# Mutating a nanobody against a PH domain-like protein

Target, a PH domain-like protein from Neocallimastigaceae: MDTAQKHAINLSVLKRYDNSITTIIESSSHVVVYSFEPSLQTWKKKGIEGTMFIFRRTKEPTTGFLVMNRLTPDNLIVYITSNMEIEISGDFVIYKTADDDVNGLWIYEAKDRERVGALLQEYALKI

Starting nanobody: DVQLVESGGGLVQPGGSLRLSCAASESIDSGTLDAWYRQGPGEQRELVAVIFSRIIKFYADSVKGRFTISRDNAKNMVYLLMSNLRPEDTAVYYCNRQINGPWGQGTQVTVSS

Here is the predicted structure of the unmutated complex.
Amino acid sequence: MDTAQKHAINLSVLKRYDNSITTIIESSSHVVVYSFEPSLQTWKKKGIEGTMFIFRRTKEPTTGFLVMNRLTPDNLIVYITSNMEIEISGDFVIYKTADDDVNGLWIYEAKDRERVGALLQEYALKI
Amino acid sequence: DVQLVESGGGLVQPGGSLRLSCAASESIDSGTLDAWYRQGPGEQRELVAVIFSRIIKFYADSVKGRFTISRDNAKNMVYLLMSNLRPEDTAVYYCNRQINGPWGQGTQVTVSS
């Protein structure tokens, strides 16, 4: 299966979760999702890990990311709002949601960390 | 092998300010958490603030809007700026980089009317 066929299949899968998704902008093959647990002062796995996709869609917010969970059917989908706090820190891309929860995307491929983090930050600054 | 030494505590009136400093003996690694804790008389040690990055930080509800954590990687320093201090902020304050790491001596902050 060639690269174009893989992208078309991935896009079709993403559209099952959000049919307004039009484009896969980037991907990273091995991402683990963590949340910061203040009472334990530690990062806890959310039980979500797999391929991460950065996507564009026709509805506002027009960009987001999804982690396609290989452990259970429960995926992570995050829509990027303006001025969303996103930063690269070591192996993590750290982001803060509107409810003040601090979350981390642990990115296995070192070559992906800066590229993914920079794209997410760029989209958070738009609008 | 990193040693963290707290300083900057003291006696202050309610509404006053202090800046605590935490000196590190080596460069601050990415991927570890730099945090401030405090322990009041007869109380358990509690998390006060964590710095994840230059922008992304966590604060305990009791100190939100009054305390600011920061760090200077070039100087290997972590800071806690405490403003609008209250008597209930009286405690020994500790910096820590790793949950399982040894605790230092801390620095005493006393807020007394």
């Amino acid at each position: 299966m060639d690269t174009a066929q893989k992208h078309a299949i991935n896009l079709s899968v993403l559209k099952r979760y959000d049919n307004s998704i039009t484009t896969i902008i980037e991907s990273s093959s091995h991402v683990v999702v963590y949340s910061f647990e203040p009472s334990l002062q530690t990062w806890k796995k959310k039980g979500i890990e797999g391929t991460m996709f950065i996507f564009r869609r026709t509805k506002e917010p027009t960009t987001g990311f999804l982690v396609m969970n290989r452990l259970t059917p429960d995926n992570l989908i995050v829509y990027i709002t303006s001025n969303m706090e996103i930063e690269i820190s070591g192996d993590f891309v750290i982001y803060k949601t509107a409810d003040d929860d601090v979350n981390g995307l642990w990115i296995y491929e070192a070559k992906d960390r800066e590229r993914v983090g920079a794209l997410l930050q760029e989209y958070a600054l738009k609008i | 092998d990193v040693q963290l030494v707290e300083s900057g505590g003291g006696l202050v009136q309610p509404g006053g300010s202090l800046r605590l400093s935490c000196a590190a003996s080596e460069s601050i690694d990415s991927g570890t958490l730099d945090a401030w804790y405090r322990q009041g008389p007869g109380e358990q040690r509690e998390l006060v603030a964590v710095i994840f990055s230059r922008i992304i930080k966590f604060y305990a509800d009791s100190v939100k809007g009054r305390f600011t954590i920061s760090r200077d990687n070039a100087k290997n320093m972590v800071y806690l700026l405490m403003s609008n201090l209250r008597p209930e902020d009286t405690a020994v304050y500790y910096c820590n980089r790793q949950i399982n790491g040894p605790w230092g001596q801390g620095t005493q902050v006393t807020v007394s009317s």

The site centres on a hydrophobic patch formed by the target's strand residues Phe36, Trp43, Ile94 and Val102. Around it lie Pro38, in a helix, and polar residues including Gln41, Glu85, Glu87, Ser89 and Lys96. The nanobody meets this surface mainly through its CDR2 loop.

All structures and binding effects here are computed, and none has been measured. Numbering runs sequentially along each chain, not by an antibody scheme. Each variant is built on and compared with the reference, the best design so far, which is initially the starting nanobody.

## S30N, F52M and R54Y

The binder's Ser30, in CDR1, grazes the target's Gly90. In CDR2, Phe52 rests on the hydrophobic patch and Arg54 makes a backbone hydrogen bond to the target's Glu87.

Upon these mutations, the complex is predicted to form less readily. The variant cannot be placed reliably, so its contacts are unknown. Flexible methionine may cover the patch less well than a flat ring.

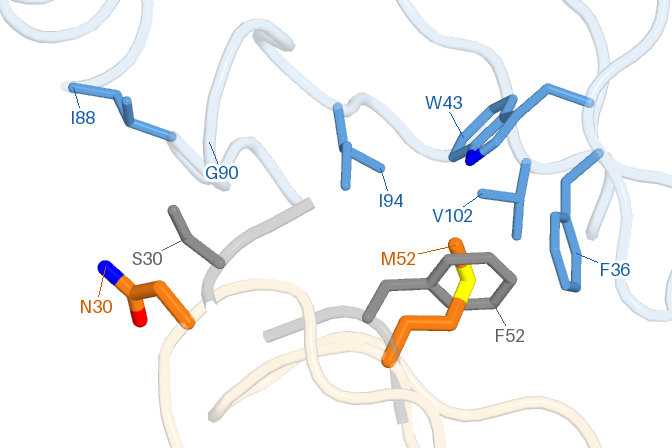
F52M and S30N near the target's Phe36, Trp43, Gly90 and Ile94, with old side chains gray, new ones orange and target residues blue. Only one of the repeated predictions is pictured each time, with dashes for its possible hydrogen bonds; only those that persist from model to model count as bonds in the text.

## F52M and F58L

This variant replaces two CDR2 rings: Phe52 on the patch and Phe58 against the target's Pro38.

Put simply, the pair is predicted to make the binder stick less tightly. No dependable pose emerges. Both replacements remain hydrophobic, which suggests that shape matters at one or both positions.

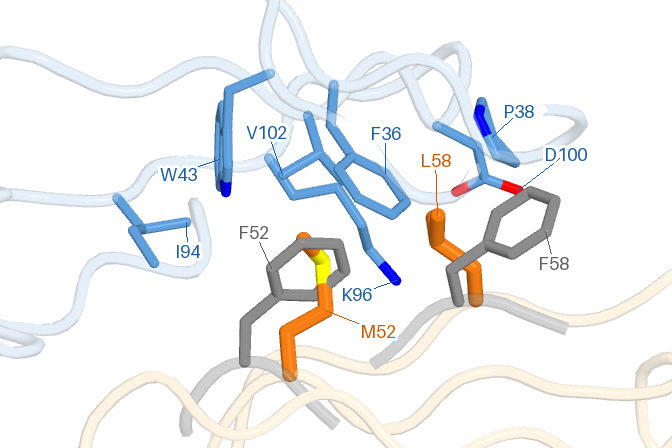
F52M and F58L near the target's Phe36, Pro38, Trp43 and Val102.

## L33I, I55V and F58G

The binder's Leu33, in CDR1, leans on the target's Phe36. Ile55 lies against the target's Glu85 and Glu87, with a backbone hydrogen bond to the latter, and Phe58 covers Pro38.

These mutations are expected to weaken the complex. The pose is uncertain, but glycine leaves no side chain to meet Pro38, a plausible cost.

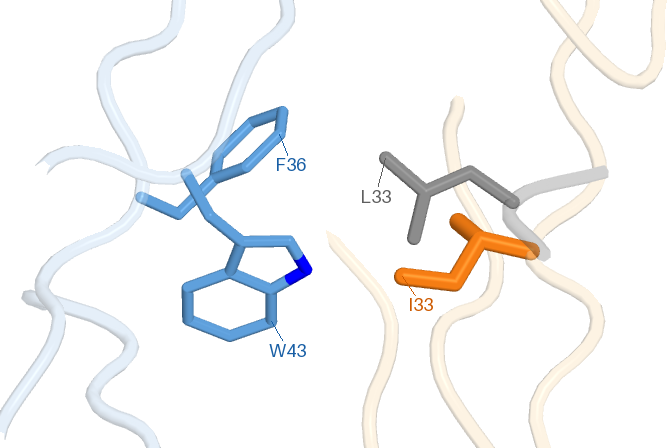
L33I near the target's Phe36 and Trp43, with the variant laid onto the reference pose.

## L33E, F52L and R54K

The binder's Leu33 and Phe52 both touch the target's Phe36, while Arg54 bonds to Glu87 through the backbone.

Carrying these mutations, the nanobody is predicted to be a weaker binder than the reference, and it has no clear pose. Lysine keeps the positive charge, so likelier causes are glutamate beside a hydrophobic ring and the loss of Phe52.

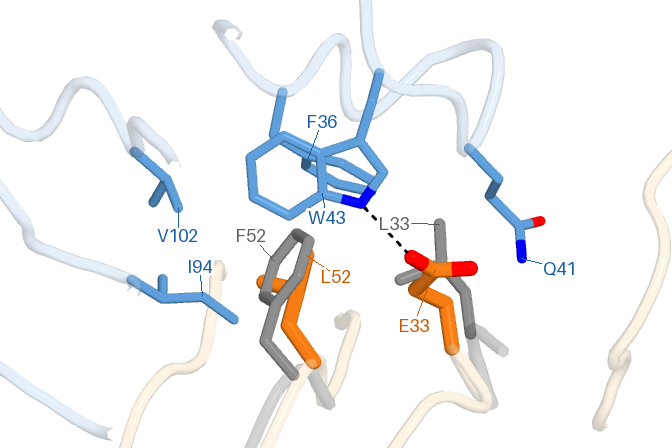
F52L and L33E near the target's Phe36, Gln41, Trp43 and Ile94.

## S30A, L33P and I56L

The binder's Ser30 is peripheral and Leu33 meets the target's Phe36. Ile56, in CDR2, nestles among the target's Glu85, Ile86, Glu87, Ile94 and Val102.

Once these mutations are in place, the binder is predicted to hold the target more loosely. Its placement is unresolved. Proline may distort CDR1, or leucine's different branching may fit the niche poorly.

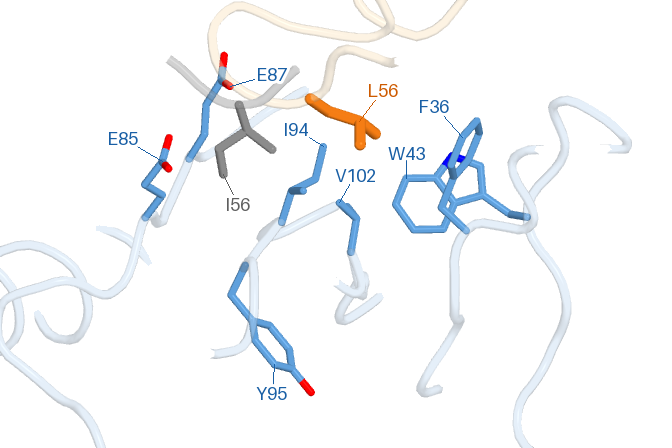
I56L with the target's Glu85, Glu87, Ile94 and Val102.

## L33Y and F52L

Both binder positions contact the target's Phe36, and Phe52 also reaches Trp43, Ile94 and Val102.

By the model's reckoning, this variant is a weaker binder than the reference. With no trustworthy pose, one can only infer that a ring at position 33 does not replace the one removed from 52.

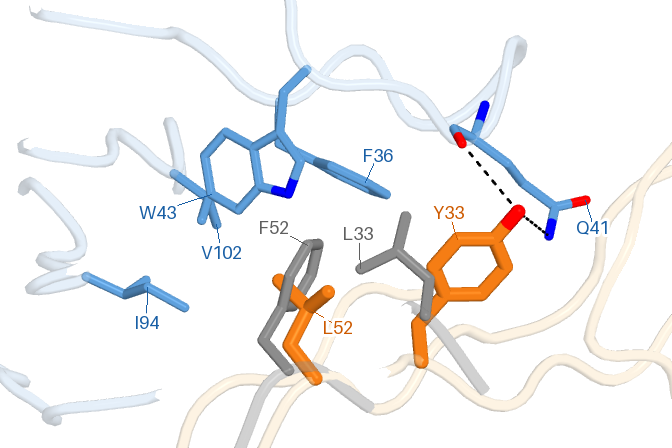
F52L and L33Y near the target's Phe36, Gln41, Trp43 and Val102.

## F52W, I55V and I56V

The binder's Phe52 and Ile56 share the target's Ile94 and Val102, and Ile55 lies along Glu85 and Glu87.

With these mutations, the complex is expected to form less readily, and its geometry is uncertain. Tryptophan could crowd the patch, while valine at 56 could leave a gap.

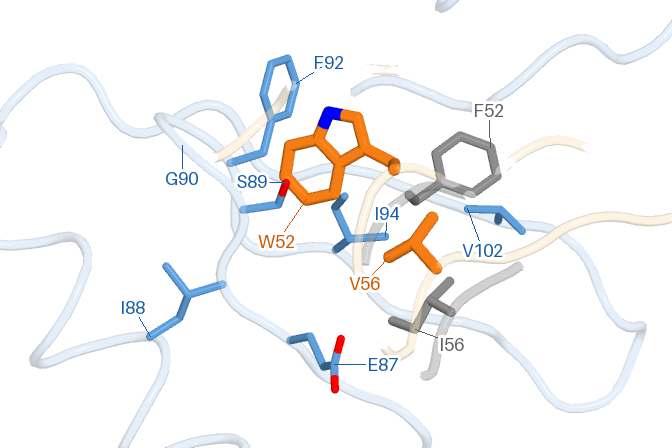
I56V and F52W near the target's Glu87, Phe92, Ile94 and Val102, with the variant laid onto the reference pose.

## I56R, K57R and F58W

The binder's Ile56 fills its niche, Lys57 makes a backbone hydrogen bond to the target's Lys96, and Phe58 meets Pro38.

In short, the trio is predicted to loosen the binder's grip. No convincing pose results. Arginine at 56 would bring charge against the target's Ile94 and Val102, a likely penalty that could mask the other mutations.

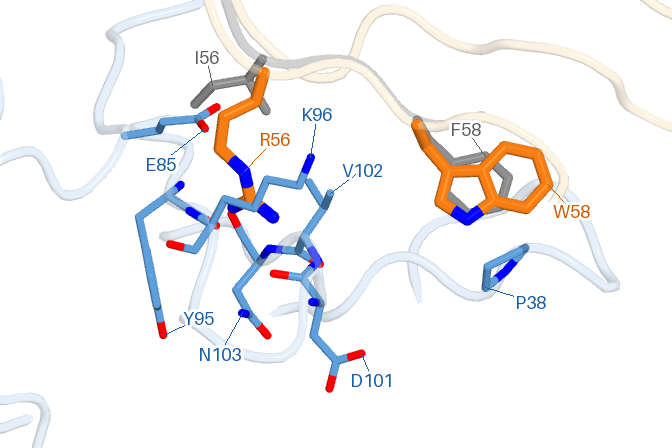
I56R and F58W near the target's Pro38, Glu85, Lys96 and Val102, with the variant laid onto the reference pose.

## S30V

The binder's Ser30 only brushes the target's Gly90.

This mutation is expected to leave the complex about as stable as before, and the reference stays. Val30 makes no lasting contact, and the binder's Ile99 loses touch with the target's Thr42. Position 30 seems to contribute little in this design.

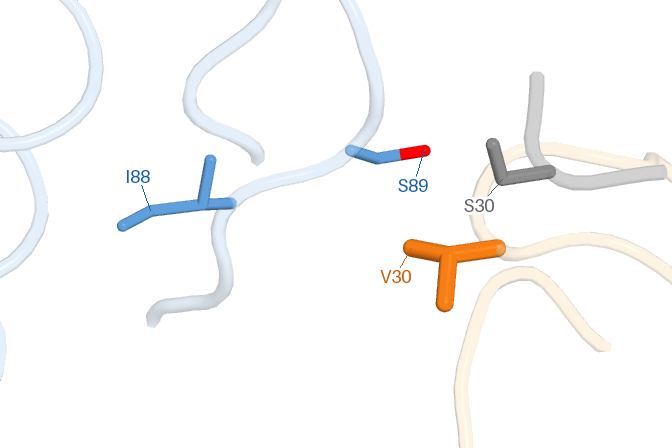
S30V near the target's Ile88 and Ser89, with the old binder laid onto the new pose.

## I55S

The binder's Ile55 holds a hydrocarbon side chain against the target's Glu85 and Glu87, and its backbone bonds to Glu87.

Carrying I55S, the nanobody is predicted to be a stronger binder, and it becomes the reference. Ser55 gives up the packing but keeps the backbone bond. The binder's Ser53 trades packing against the target's Glu87 for a backbone bond to it and a hydrogen bond to Ser89. Binder Leu33 reaches the target's Gln41, while Ile99 leaves Thr42.

A small polar residue probably suits these acidic neighbours better and lets the loop settle.

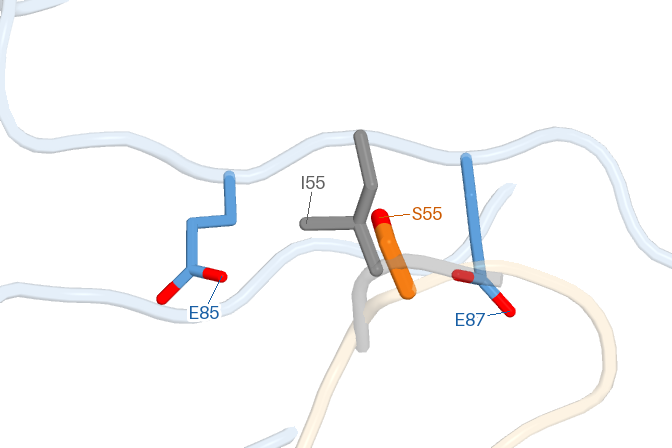
I55S beside the target's Glu85 and Glu87.

## T32G, S53G and K57A

The binder's Thr32, in CDR1, grazes the target's Ser89. Ser53 hydrogen-bonds to Glu87 and Ser89, and Lys57 bonds through the backbone to Lys96.

Once these mutations are made, the binder is predicted to bind more tightly, and all three pass into the reference. Both glycines touch the target only lightly, and Ala57 keeps the backbone bond. Binder Ser30 now hydrogen-bonds to the backbone of the target's Ser89 and Asp91, and Gly31 gains a backbone bond to Trp43, though Arg54 stops packing against Glu87.

The glycines may let CDR1 approach more closely, and alanine removes a positive charge near the target's Lys96. No single mutation can be credited.

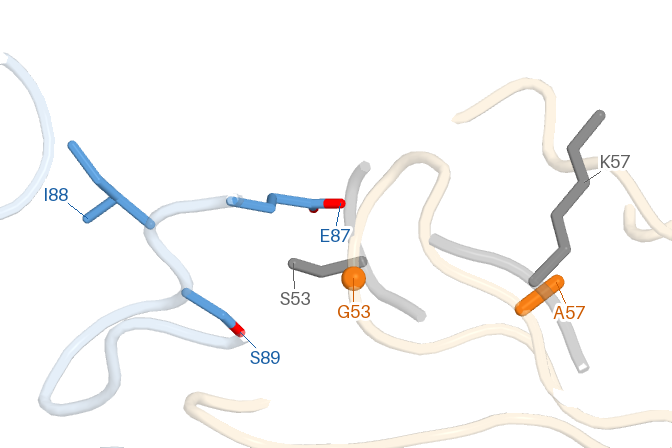
S53G and K57A, with the target's Glu87, Ile88 and Ser89.

## F52N and R54V

The binder's Phe52 still covers the patch, and Arg54 keeps its backbone bond to the target's Glu87.

By the model's reckoning, this variant is a far weaker binder than the reference. It has no reliable pose. Small, polar asparagine probably serves the hydrophobic patch badly, though valine may contribute too.

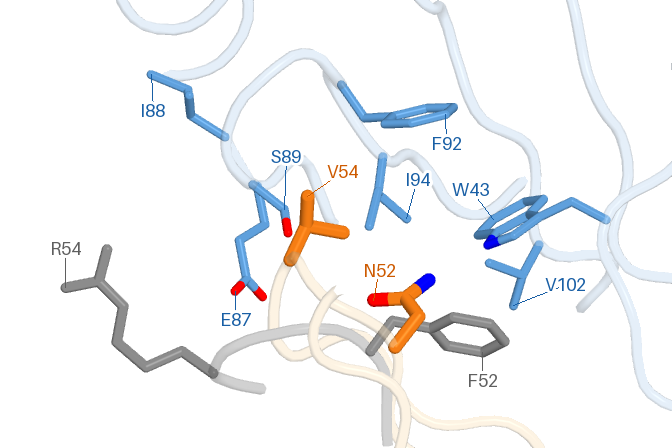
F52N and R54V near the target's Trp43, Glu87, Ile94 and Val102, with the variant laid onto the reference pose.

## F58A

In the reference, the binder's Phe58 contacts the target's Phe36 and Pro38.

Upon F58A, the complex is predicted to form far less readily. Ala58 still touches Phe36 but misses Pro38. Although binder Leu47 gains contact with the target's Gln41, Ser30 loses its hydrogen bonds and Gly31 its bond to Trp43. Rings stack well on proline, and this one seems to steady the whole binding mode.

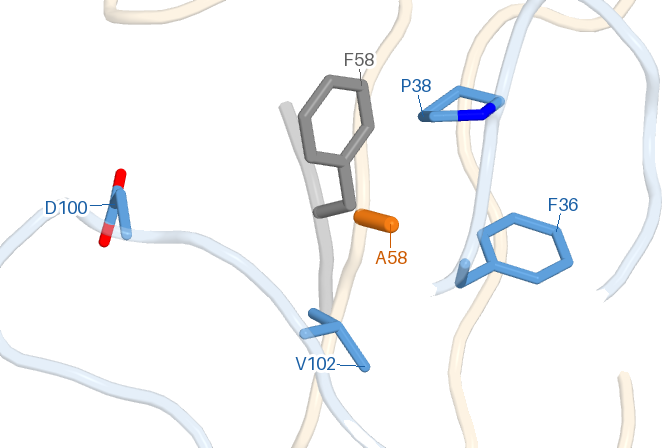
F58A near the target's Phe36, Pro38, Asp100 and Val102.

## S30V and A57S

The binder's Ser30 hydrogen-bonds to the backbone of the target's Ser89 and Asp91, and Ala57 bonds through the backbone to Lys96.

Put simply, the pair is predicted to make the binder stick less tightly. Ser57 keeps its bond, but Val30 merely rests against the target's Gly90, and binder Gly31 loses its bonds to Trp43 and Ser89. S30V was neutral earlier, but it now removes a hydroxyl that has partners, which probably explains the difference.

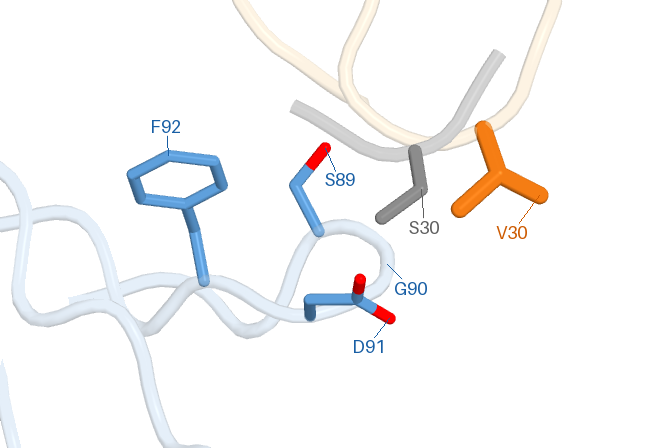
S30V beside the target's Ser89, Gly90, Asp91 and Phe92.

## S30L

This mutation changes only the binder's Ser30, with its bonds to the target's Ser89 and Asp91.

S30L is expected to weaken the complex. Leu30 just skims Ser89, and binder Gly31 again loses its bonds. This supports the inference that the serine hydroxyl now anchors CDR1.

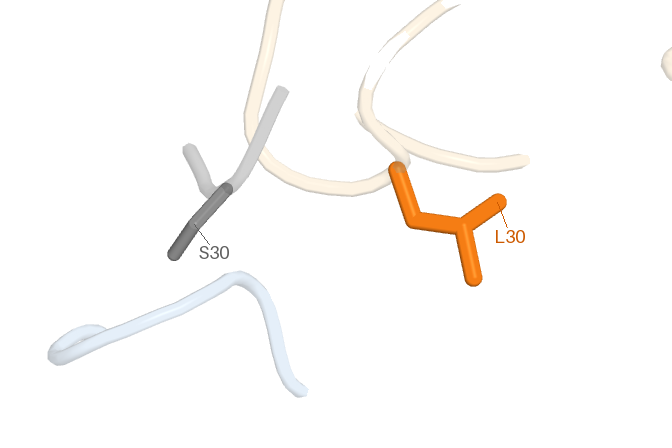
S30L, with the old binder laid onto the new pose and no target residue near enough to draw.

## G31R, F52Y and G53S

The binder's Gly31 makes backbone bonds to the target's Trp43 and Ser89. Phe52 sits on the patch, and Gly53 lightly touches Glu87 and Ser89.

Carrying these mutations, the nanobody is predicted to be a far weaker binder than the reference. No credible pose is found. Arginine may not fit where glycine approaches so closely, and tyrosine may bury a hydroxyl in the patch.

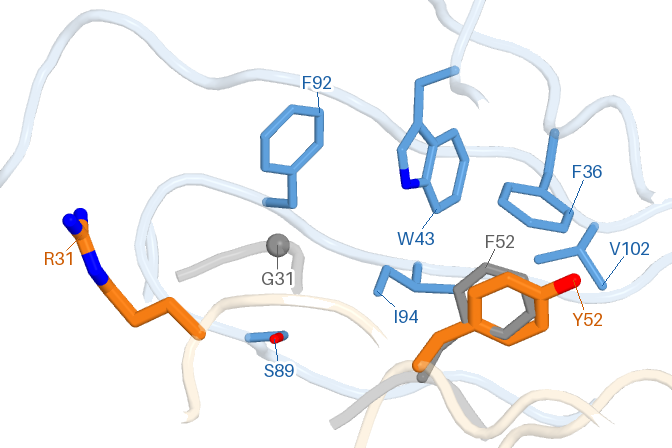
F52Y and G31R near the target's Phe36, Trp43, Ser89 and Ile94.

## F58W and Q98S

The binder's Phe58 meets the target's Phe36 and Pro38, while Gln98, in CDR3, has no persistent contact.

Once both mutations are in place, the binder is predicted to bind more tightly, and the variant becomes the reference. Trp58 lies against Pro38 but leaves Phe36. Ser98 grazes the target's Gln41, and binder Ile99 gains a backbone bond to it, while Gly31 loses a backbone-to-backbone bond with Ser89.

The broader ring may cover the proline better, or serine may make room for CDR3. F58W also appeared in a variant predicted to be weaker, perhaps because of the accompanying I56R.

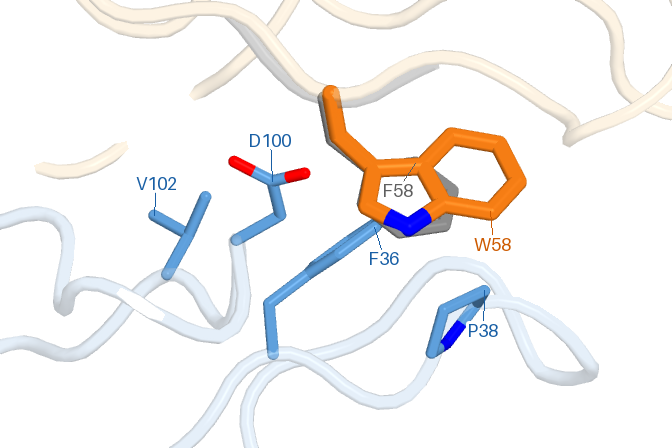
F58W near the target's Phe36, Pro38, Asp100 and Val102.

## The resulting design

The best design overall carries T32G, S53G, I55S, K57A, F58W and Q98S: DVQLVESGGGLVQPGGSLRLSCAASESIDSGGLDAWYRQGPGEQRELVAVIFGRSIAWYADSVKGRFTISRDNAKNMVYLLMSNLRPEDTAVYYCNRSINGPWGQGTQVTVSS

It is predicted to bind far better than the starting nanobody, with moderate confidence in the modelled interface. Its framework also contributes: Tyr37 hydrogen-bonds to the target's Gln41, Leu47 touches Pro38, and Lys64 forms a salt bridge with Asp100.

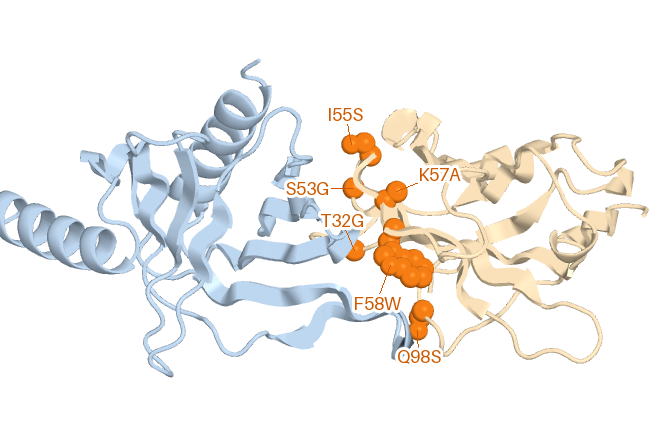
The final complex, with the target pale blue, the binder pale orange and side chains that differ from the start as orange spheres.

## What this target wants

The predictions favor a hydrophobic core of binder Leu33, Phe52 and Ile56 over the target's Phe36, Trp43, Ile94 and Val102. Every variant altering these binder residues fares worse, although none is tested alone. Position 58 appears to need an aromatic ring against the target's Pro38.

Around that core, the predictions favor small residues. Serine at binder position 55 suits the target's Glu87, and Ser30 and Gly31 supply hydrogen bonds around Ser89 and Trp43. Gly32, Gly53 and Ala57 are supported only as a group, and Ser98 only with Trp58.

They argue against charged or polar residues in the core, against stripping the ring from position 58, and against a hydrophobic residue at 30 once CDR1 is bonded to the target.